Mutational analysis of a nanobody designed against a Lancefieldella phage protein

The target is a phage protein from Lancefieldella, possibly a single domain of it: MADFTFEVDGTTYELLYAEKRVEMAETAMGNKSIISVFTAQPTLRETKTIFAYGIRESGQSAWVNPTQAIELAGKYLQEHGYAQMIEAVSDSLMKDCGFLFR

The starting nanobody, numbered sequentially along its chain, is: EVQLVESGGGLVQTGDSLRLSCAASGSDVNSYSMAWFRQAPGKQRELVARVHPSGRTVYADFAKVRFTISRDTAKQTVYLQMSSLRPEDTAVYYCAVVYGLIPYWGQGTQVTVSS

This is the structural model for those sequences.
Amino acid sequence: MADFTFEVDGTTYELLYAEKRVEMAETAMGNKSIISVFTAQPTLRETKTIFAYGIRESGQSAWVNPTQAIELAGKYLQEHGYAQMIEAVSDSLMKDCGFLFR
Amino acid sequence: EVQLVESGGGLVQTGDSLRLSCAASGSDVNSYSMAWFRQAPGKQRELVARVHPSGRTVYADFAKVRFTISRDTAKQTVYLQMSSLRPEDTAVYYCAVVYGLIPYWGQGTQVTVSS
């Protein structure tokens, strides 16, 4: 169960990372390891991409499509800032993807 | 270089409370998240709780009710207050400074909860 949620225009979204979503984010970043990206301080584009691939509307089973997800990530960034965005991604990855830490 | 000194572990009885401490030295760790992880025998290491520089906290589901993480930034120290301890909480508890996604581990402190 996801602990992180946010609202855009009255709709509640959550971050949830399945293994496949992490792989898709890595592919979207040009086949970069998500571990390496965070070790090297992710770029703004990398951070938005990773955030976007975790976005699911609360109460829905499917993740938000990539185009809409990037737009939502941008709105989150504008409202909350880069530091909070990084924290949200880091927290969600740590809770959902324990295999990254073994 | 960061050094982490964990303390407060030990043998306690079911229902007891215990407070773990982790003092960080040698660098500015206040700019990074700190966390507690645990590893029970035969199991993988798992997040217990995390506290960010912003003060935001995150808890694993098993910890949300019974455990509290806190941070004293002046002392560069993170605490884990554990209450209503159960035998399944028996584990080595590790303090960590988290650089992005990569934890830098302490040596760990043993917590043993007897029935």
């Amino acid at each position: 169960m996801a602990d992180f949620t946010f609202e855009v225009d009255g709709t509640t979204y959550e971050l949830l990372y399945a293994e496949k979503r992490v792989e898709m984010a890595e592919t979207a970043m040009g086949n970069k390891s998500i571990i390496s990206v965070f070790t090297a301080q992710p770029t703004l584009r990398e951070t938005k991409t990773i955030f976007a691939y975790g976005i699911r509307e609360s109460g829905q089973s499917a993740w938000v499509n990539p185009t809409q997800a990037i737009e939502l990530a941008g709105k989150y960034l504008q409202e909350h800032g880069y530091a909070q965005m990084i924290e949200a991604v880091s927290d969600s990855l740590m809770k959902d993807c324990g295999f990254l830490f073994r | 270089e960061v050094q982490l000194v964990e303390s407060g572990g030990g043998l306690v009885q079911t229902g007891d409370s215990l407070r773990l401490s982790c003092a960080a030295s040698g660098s500015d760790v206040n700019s990074y998240s700190m966390a507690w992880f645990r590893q029970a025998p035969g199991k993988q290491r798992e997040l217990v709780a995390r506290v960010h520089p912003s003060g935001r906290t995150v808890y694993a589901d098993f910890a949300k009710v019974r455990f509290t993480i806190s941070r004293d930034t002046a002392k560069q120290t993170v605490y884990l207050q554990m209450s209503s301890l159960r035998p399944e909480d028996t584990a080595v508890y590790y303090c960590a400074v988290v650089y992005g996604l990569i934890p830098y581990w302490g040596q760990g402190t043993q917590v043993t909860v007897s029935s």

All structures are predicted, and every statement about binding derives from computed assessments of their interfaces rather than from measurement.

1. Mutating Asp28 to Asn in CDR1 of the nanobody leaves predicted affinity essentially unchanged. Neither side chain makes a lasting contact with the target, so removing the negative charge probably has little to act on. The starting design remains the reference, the best design so far, from which each variant is made and against which it is judged.

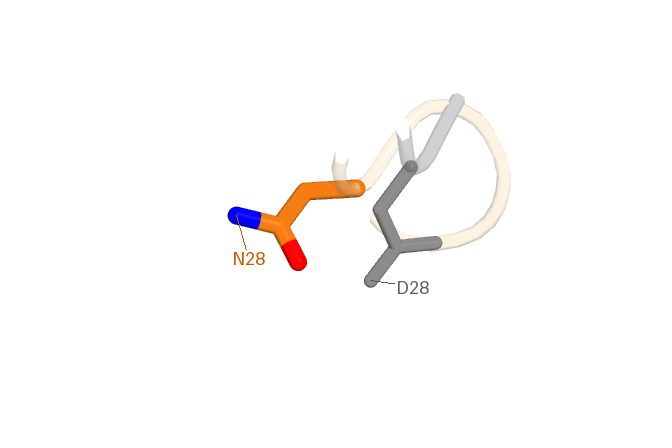
Asp28 to Asn, with the old binder laid onto the new pose and no target residue near enough to draw; close-ups show the old side chain in gray, the new in orange and target residues in blue. Throughout, dashed lines are the polar contacts of just the one model drawn; a bond that most other predictions lack is treated as absent in the text.

2. With Tyr99 to Asp in CDR3, predicted affinity rises sharply. Neither residue touches the target consistently, so direct contacts do not explain the gain, but the interface shifts elsewhere. Framework residues Phe37, Arg45 and Leu47 now pack against target Phe101, Arg102 and Lys95, respectively. The binder's Gln44 and Ser54 lose their hydrogen bonds to target Arg102 and Glu87, and its Leu101 leaves target Ile35. Exchanging an aromatic ring for a short, charged side chain may alter how the loop sits and let the framework settle against the target. This variant becomes the reference.

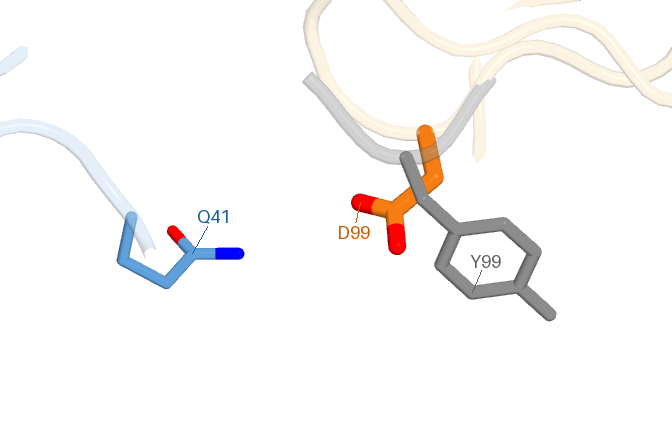
Tyr99 to Asp, shown with target Gln41.

3. Tyr59 to Leu, in CDR2, is predicted to be harmless but brings no advantage. Both side chains only graze target Asp3 and Lys95, which suggests that the ring and hydroxyl contribute little. The packing of binder Arg45 against target Arg102 disappears without evident cost. The reference keeps Tyr59.

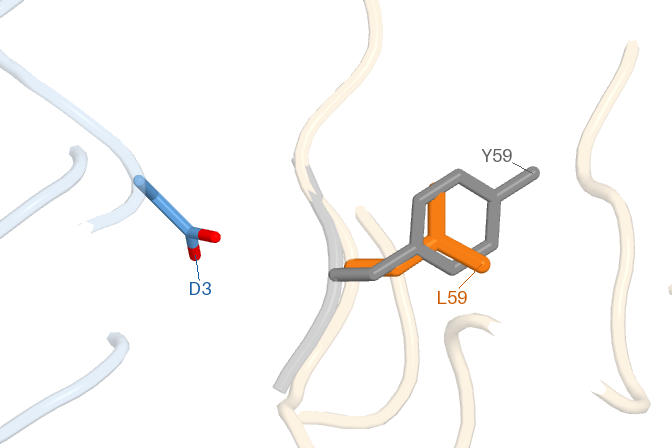
Tyr59 to Leu, shown with target Asp3.

4. The variant carrying Leu101 to Asp in CDR3 is predicted to bind far more weakly. In the reference, this leucine lies against target Phe38, Ser90, Leu93, Met94 and Phe101, a largely hydrophobic patch. With aspartate, the nanobody can no longer be placed reliably on the target. The likely cause is the loss of a well-fitting nonpolar side chain, compounded by the cost of taking a carboxylate out of water with no positive partner to receive it.

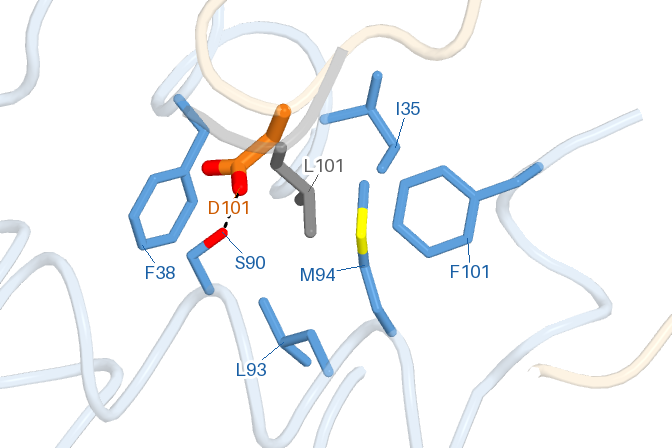
Leu101 to Asp, shown with target Ile35, Phe38, Ser90, Leu93, Met94 and Phe101.

5. Changing Arg50 to Ser in CDR2 gives a much poorer predicted binder. The arginine forms a salt bridge with target Asp91, hydrogen-bonds to Ser90 and packs against Met94, putting both its charged tip and its length to use. Serine is neutral and presumably too short to replace these interactions, and the model yields no dependable complex.

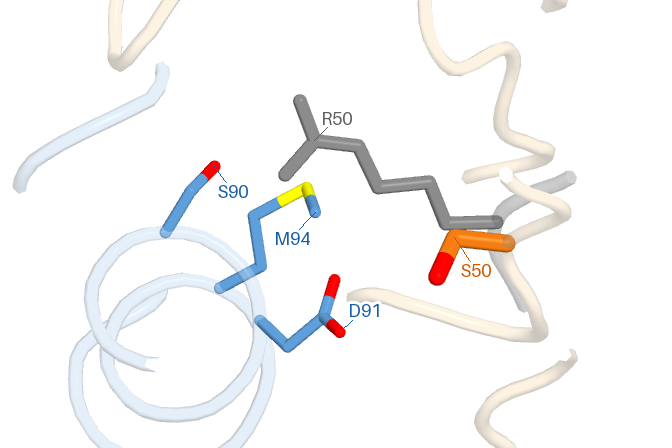
Arg50 to Ser, shown with target Ser90, Asp91 and Met94.

6. Gly100 to Tyr, in CDR3, makes little difference to predicted affinity. Glycine only brushes target Ser90, whereas tyrosine packs against target Phe38 and Ile86, and the nearby binder residue Ile102 also reaches that phenylalanine. However, binder Arg50 loses its hydrogen bond to target Ser90. The added packing and the lost bond may roughly cancel, and the tyrosine is not retained.

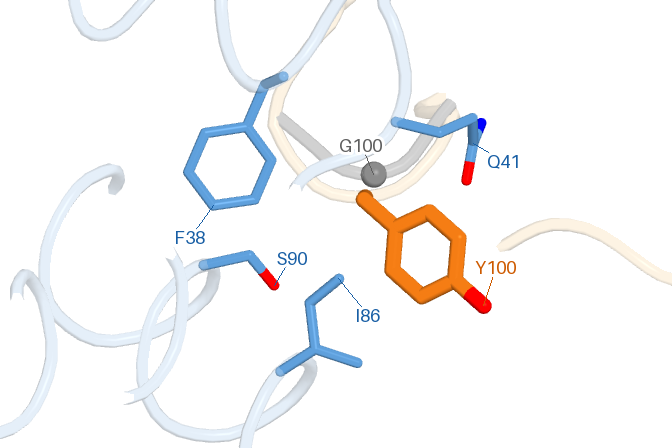
Gly100 to Tyr, shown with target Phe38, Gln41, Ile86 and Ser90.

7. With Gly100 to Leu, the nanobody is predicted to bind more tightly. Like tyrosine, leucine packs against target Phe38 and Ile86 and brings binder Ile102 into contact with the former. Here, though, the backbone at position 100 hydrogen-bonds to target Ser90, and binder Arg50 keeps its own bond to that serine. A medium-sized aliphatic side chain appears to cover this nonpolar surface without disturbing the polar contacts beside it. The variant, now carrying Asp99 and Leu100, becomes the reference.

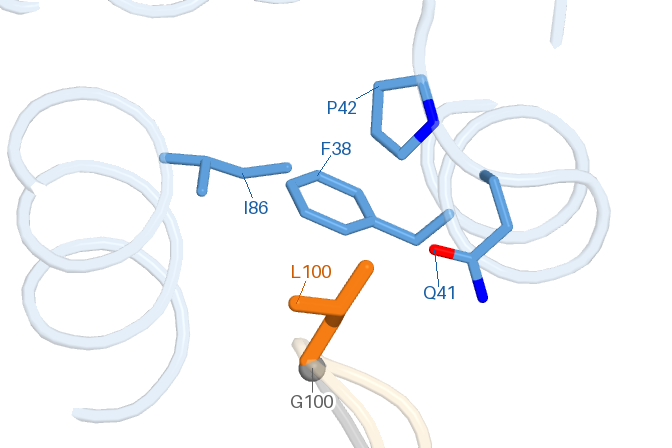
Gly100 to Leu, shown with target Phe38, Gln41, Pro42 and Ile86.

8. When Leu101 to Asp is made in the new reference, predicted affinity again falls steeply. The leucine still occupies the patch around target Phe38, Leu93 and Met94, and the aspartate variant again lacks a credible binding mode. The extra packing at binder position 100 evidently cannot compensate.

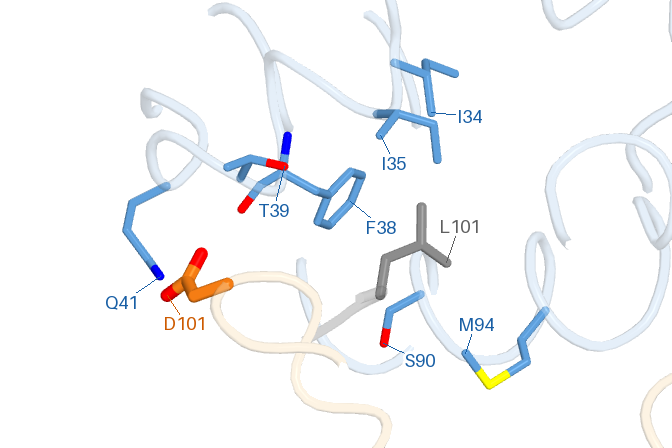
Leu101 to Asp, with the variant laid onto the earlier design's pose, near target Ile35, Phe38, Ser90 and Met94.

9. Leu101 to Tyr is predicted to be very harmful. No trustworthy arrangement of the two proteins emerges to replace the one in which leucine meets target Phe38, Leu93, Met94 and Phe101. Tyrosine offers ample nonpolar surface, but it is longer, flat and tipped with a hydroxyl. The patch therefore seems to select for shape as well as hydrophobicity.

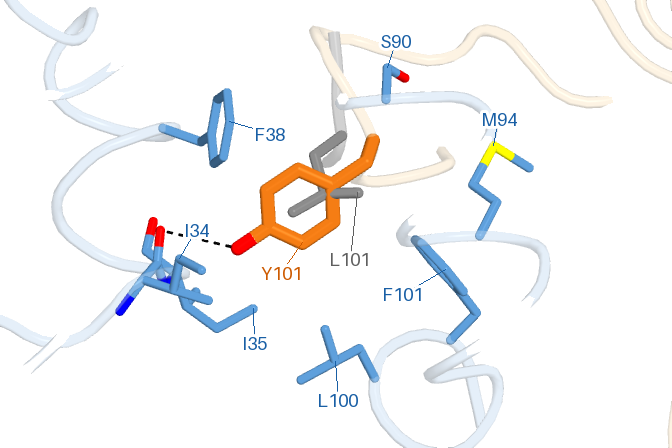
Leu101 to Tyr, shown with target Ile35, Phe38, Ser90, Met94 and Phe101.

10. Mutating the binder's Leu100 to Phe yields a poorer predicted binder. The ring still packs against target Phe38 and Ile86, but the backbone hydrogen bond to target Ser90 is lost. Both aromatic residues tried at this position thus cost a hydrogen bond to that serine, suggesting that a rigid ring is accommodated only by shifting the neighbouring groups. Leu100 stays.

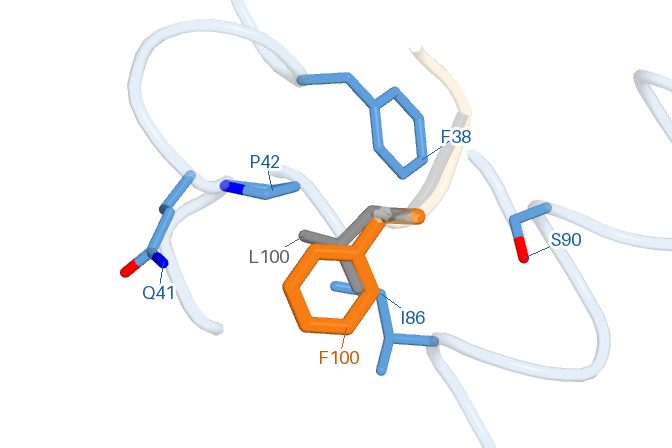
Leu100 to Phe, shown with target Phe38, Gln41, Pro42, Ile86 and Ser90.

11. Predicted affinity falls markedly with Pro103 to Leu in CDR3. Leucine packs against target Phe101 just as proline does, and binder Leu101 even regains target Ile35. The losses lie in the framework: Phe37 parts from target Phe101, Arg45 parts from target Arg102, and Gln44 no longer hydrogen-bonds to the backbone of target Phe99. Proline's compact ring and restricted backbone may hold CDR3 in a shape that lets the target's C-terminal end rest against the framework.

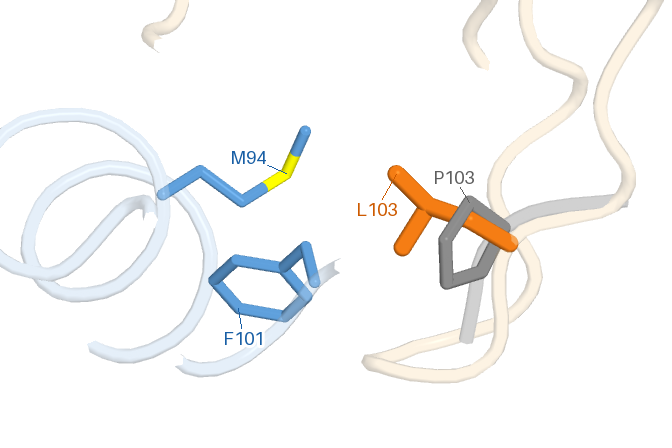
Pro103 to Leu, shown with target Met94 and Phe101.

12. The Leu101 to Gln variant is predicted to bind much more weakly. Its position on the target becomes uncertain, so nothing can be said of the new contacts. Glutamine is uncharged and close to leucine in size, but its amide seeks hydrogen bonds that target Phe38, Leu93 and Met94 are ill equipped to supply. Polarity, even without charge, appears unwelcome here.

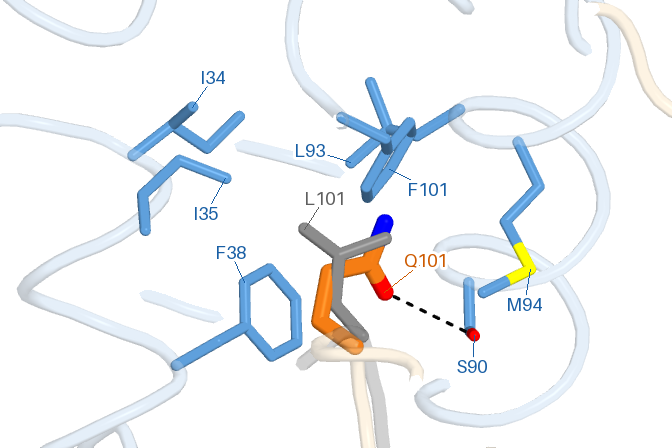
Leu101 to Gln, shown with target Phe38, Ser90, Leu93, Met94 and Phe101.

13. Pro103 to His makes the nanobody a far poorer predicted binder. Proline's contact with target Phe101 has no identifiable replacement, because the complex is not modelled convincingly. Histidine, like leucine, is bulkier than proline and frees the backbone, so the two results together point to a need for proline's geometry.

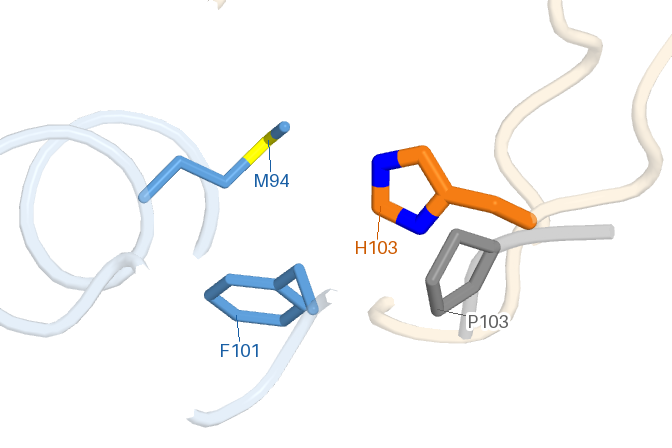
Pro103 to His, shown with target Met94 and Phe101.

14. With Arg50 to Asp, predicted affinity falls a long way. The mutation removes the side chain that engages target Ser90, Asp91 and Met94, and no reliable complex is obtained. A carboxylate would be expected to repel target Asp91, although the serine variant suggests that losing arginine is damaging enough by itself.

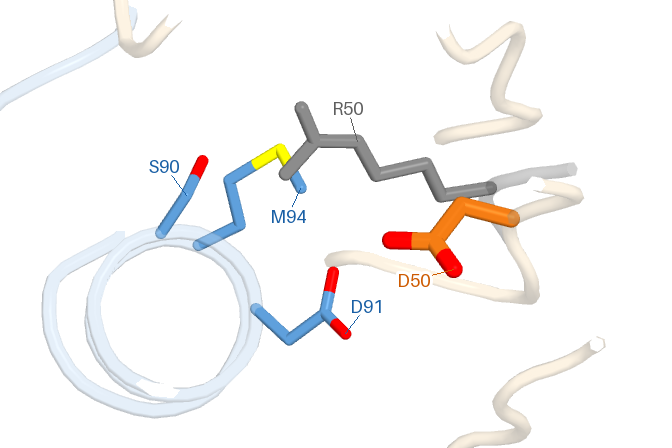
Arg50 to Asp, shown with target Ser90, Asp91 and Met94.

15. Arg50 to Glu is predicted to be severely harmful. Glutamate reaches further than aspartate but cannot restore the salt bridge to target Asp91, and the binding mode is again unresolved. Taken together, the substitutions at this position suggest that it needs a long, positively charged side chain.

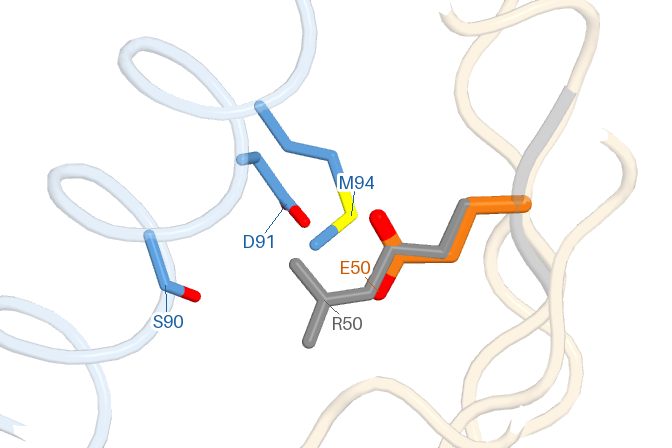
Arg50 to Glu, with the variant laid onto the earlier design's pose, beside target Ser90, Asp91 and Met94.

16. The variant with Val98 to Thr in CDR3 is predicted to bind far more weakly. Valine packs against target Met94, as do the binder's Phe37, Leu47, Arg50 and Leu101. Threonine has nearly the same shape, with a hydroxyl in place of a methyl group, yet gives no well-defined complex. The hydroxyl probably suits the nonpolar surroundings of the methionine poorly, though an effect on the loop cannot be excluded.

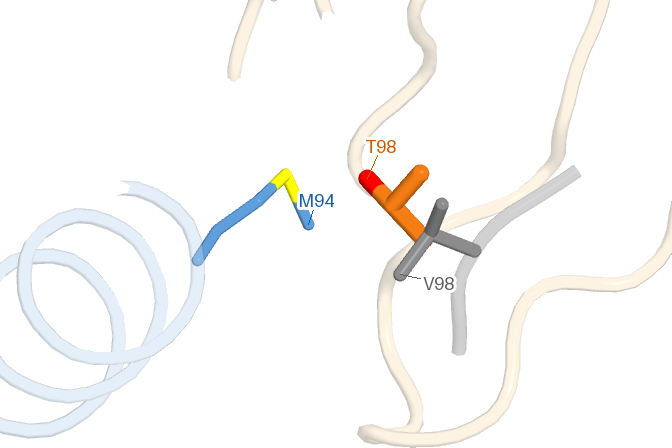
Val98 to Thr, shown with target Met94.

17. Ser31 to Gly, in CDR1, leaves predicted affinity about where it was. Neither residue holds a persistent contact with the target, and new packing between binder Trp105 and target Arg102 brings no clear benefit. As with position 28, this part of the loop seems to lie outside the interface. The mutation is not carried forward.

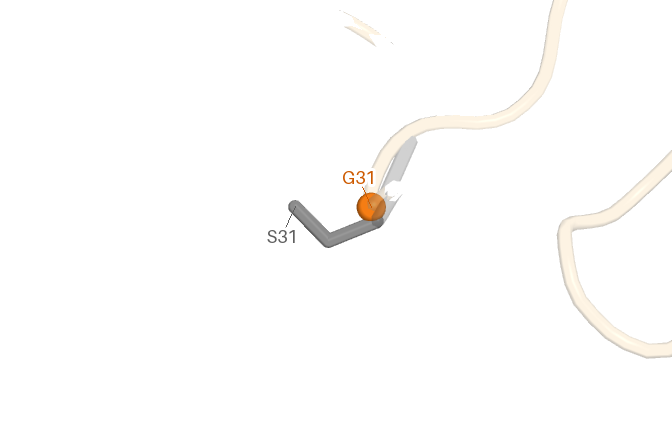
Ser31 to Gly, with no target residue near enough to draw.

18. Replacing Arg56 with Phe in CDR2 produces a much poorer predicted binder. The arginine packs against target Glu87 and forms salt bridges with both Glu87 and Asp91, which lie a helical turn apart. Phenylalanine offers bulk but no charge to pair with them, which plausibly explains why the nanobody is no longer docked with any certainty.

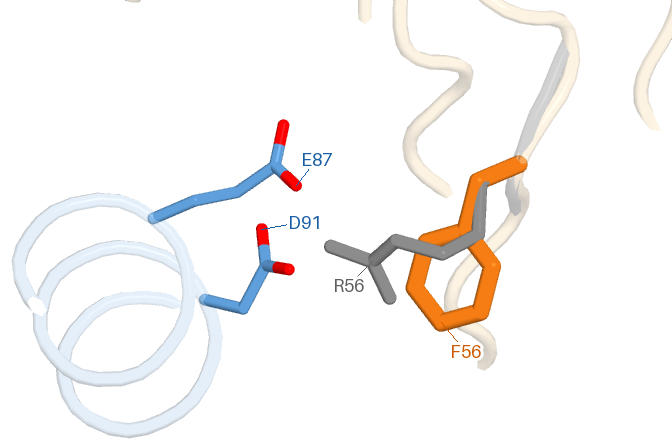
Arg56 to Phe, with the variant laid onto the earlier design's pose, beside target Glu87 and Asp91.

19. Leu101 to Trp causes a large fall in predicted affinity. Tryptophan keeps contact with target Phe38 and Ser90, but meets Ile86 and Val89 in place of Leu93, Met94 and Phe101, while binder Ile102 picks up target Thr39. The framework contacts of Phe37, Gln44 and Arg45 with target Phe101, Phe99 and Arg102 are lost, as they were with Pro103 to Leu. The indole appears too large for the space leucine fills, and its new packing does not seem to repay the disruption.

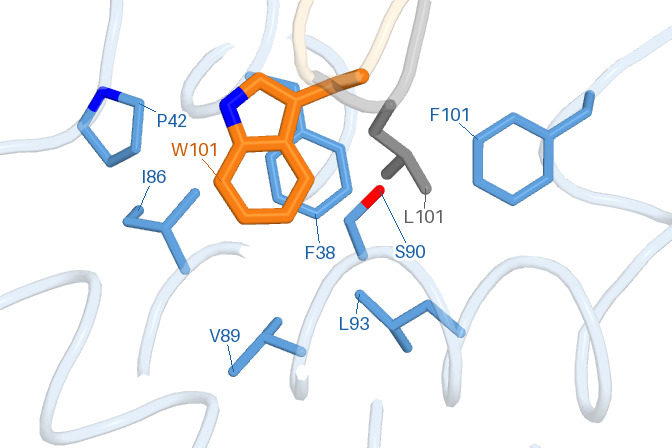
Leu101 to Trp, shown with target Phe38, Ile86, Val89, Ser90, Leu93 and Phe101.

The best design overall is variant 7, which combines Tyr99 to Asp with Gly100 to Leu. It has a confidently modelled interface and is predicted to bind far more tightly than the starting nanobody.

Its sequence is: EVQLVESGGGLVQTGDSLRLSCAASGSDVNSYSMAWFRQAPGKQRELVARVHPSGRTVYADFAKVRFTISRDTAKQTVYLQMSSLRPEDTAVYYCAVVDLLIPYWGQGTQVTVSS

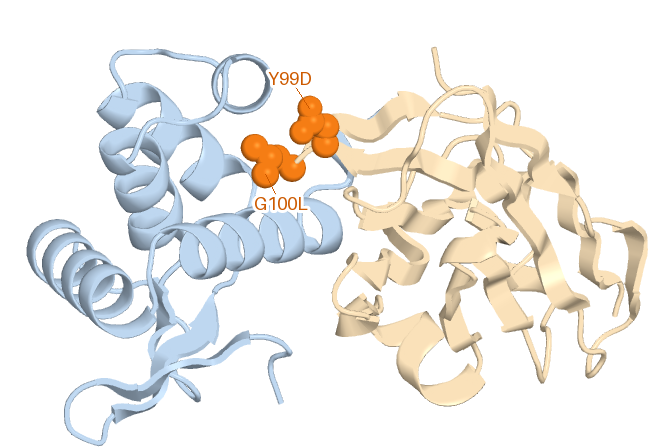
The final complex, with the target in pale blue, the binder in pale orange and the side chains that differ from the start as orange spheres.

The predictions favor a binder that covers the target's hydrophobic surface with closely fitting aliphatic side chains. Leucine at binder position 101 suits the patch of target Phe38, Leu93, Met94 and Phe101, and valine at 98 suits target Met94. Leucine at 100 adds target Phe38 and Ile86 while preserving the hydrogen bonds to Ser90. Alongside this surface, target Glu87 and Asp91 call for long, positively charged partners, supplied by binder Arg50 and Arg56, with His52 adding hydrogen bonds. Proline at binder position 103 and aspartate rather than tyrosine at 99 are also favored, perhaps because they help framework residues Phe37, Gln44 and Arg45 meet the target's C-terminal end.

The models argue against polar or charged side chains at binder position 101, a hydroxyl at 98, aromatic rings in place of either CDR3 leucine, and the loss of Arg50, Arg56 or Pro103. The mutations tried at binder positions 28, 31 and 59, which make little or no contact with the target, are predicted neither to help nor to harm.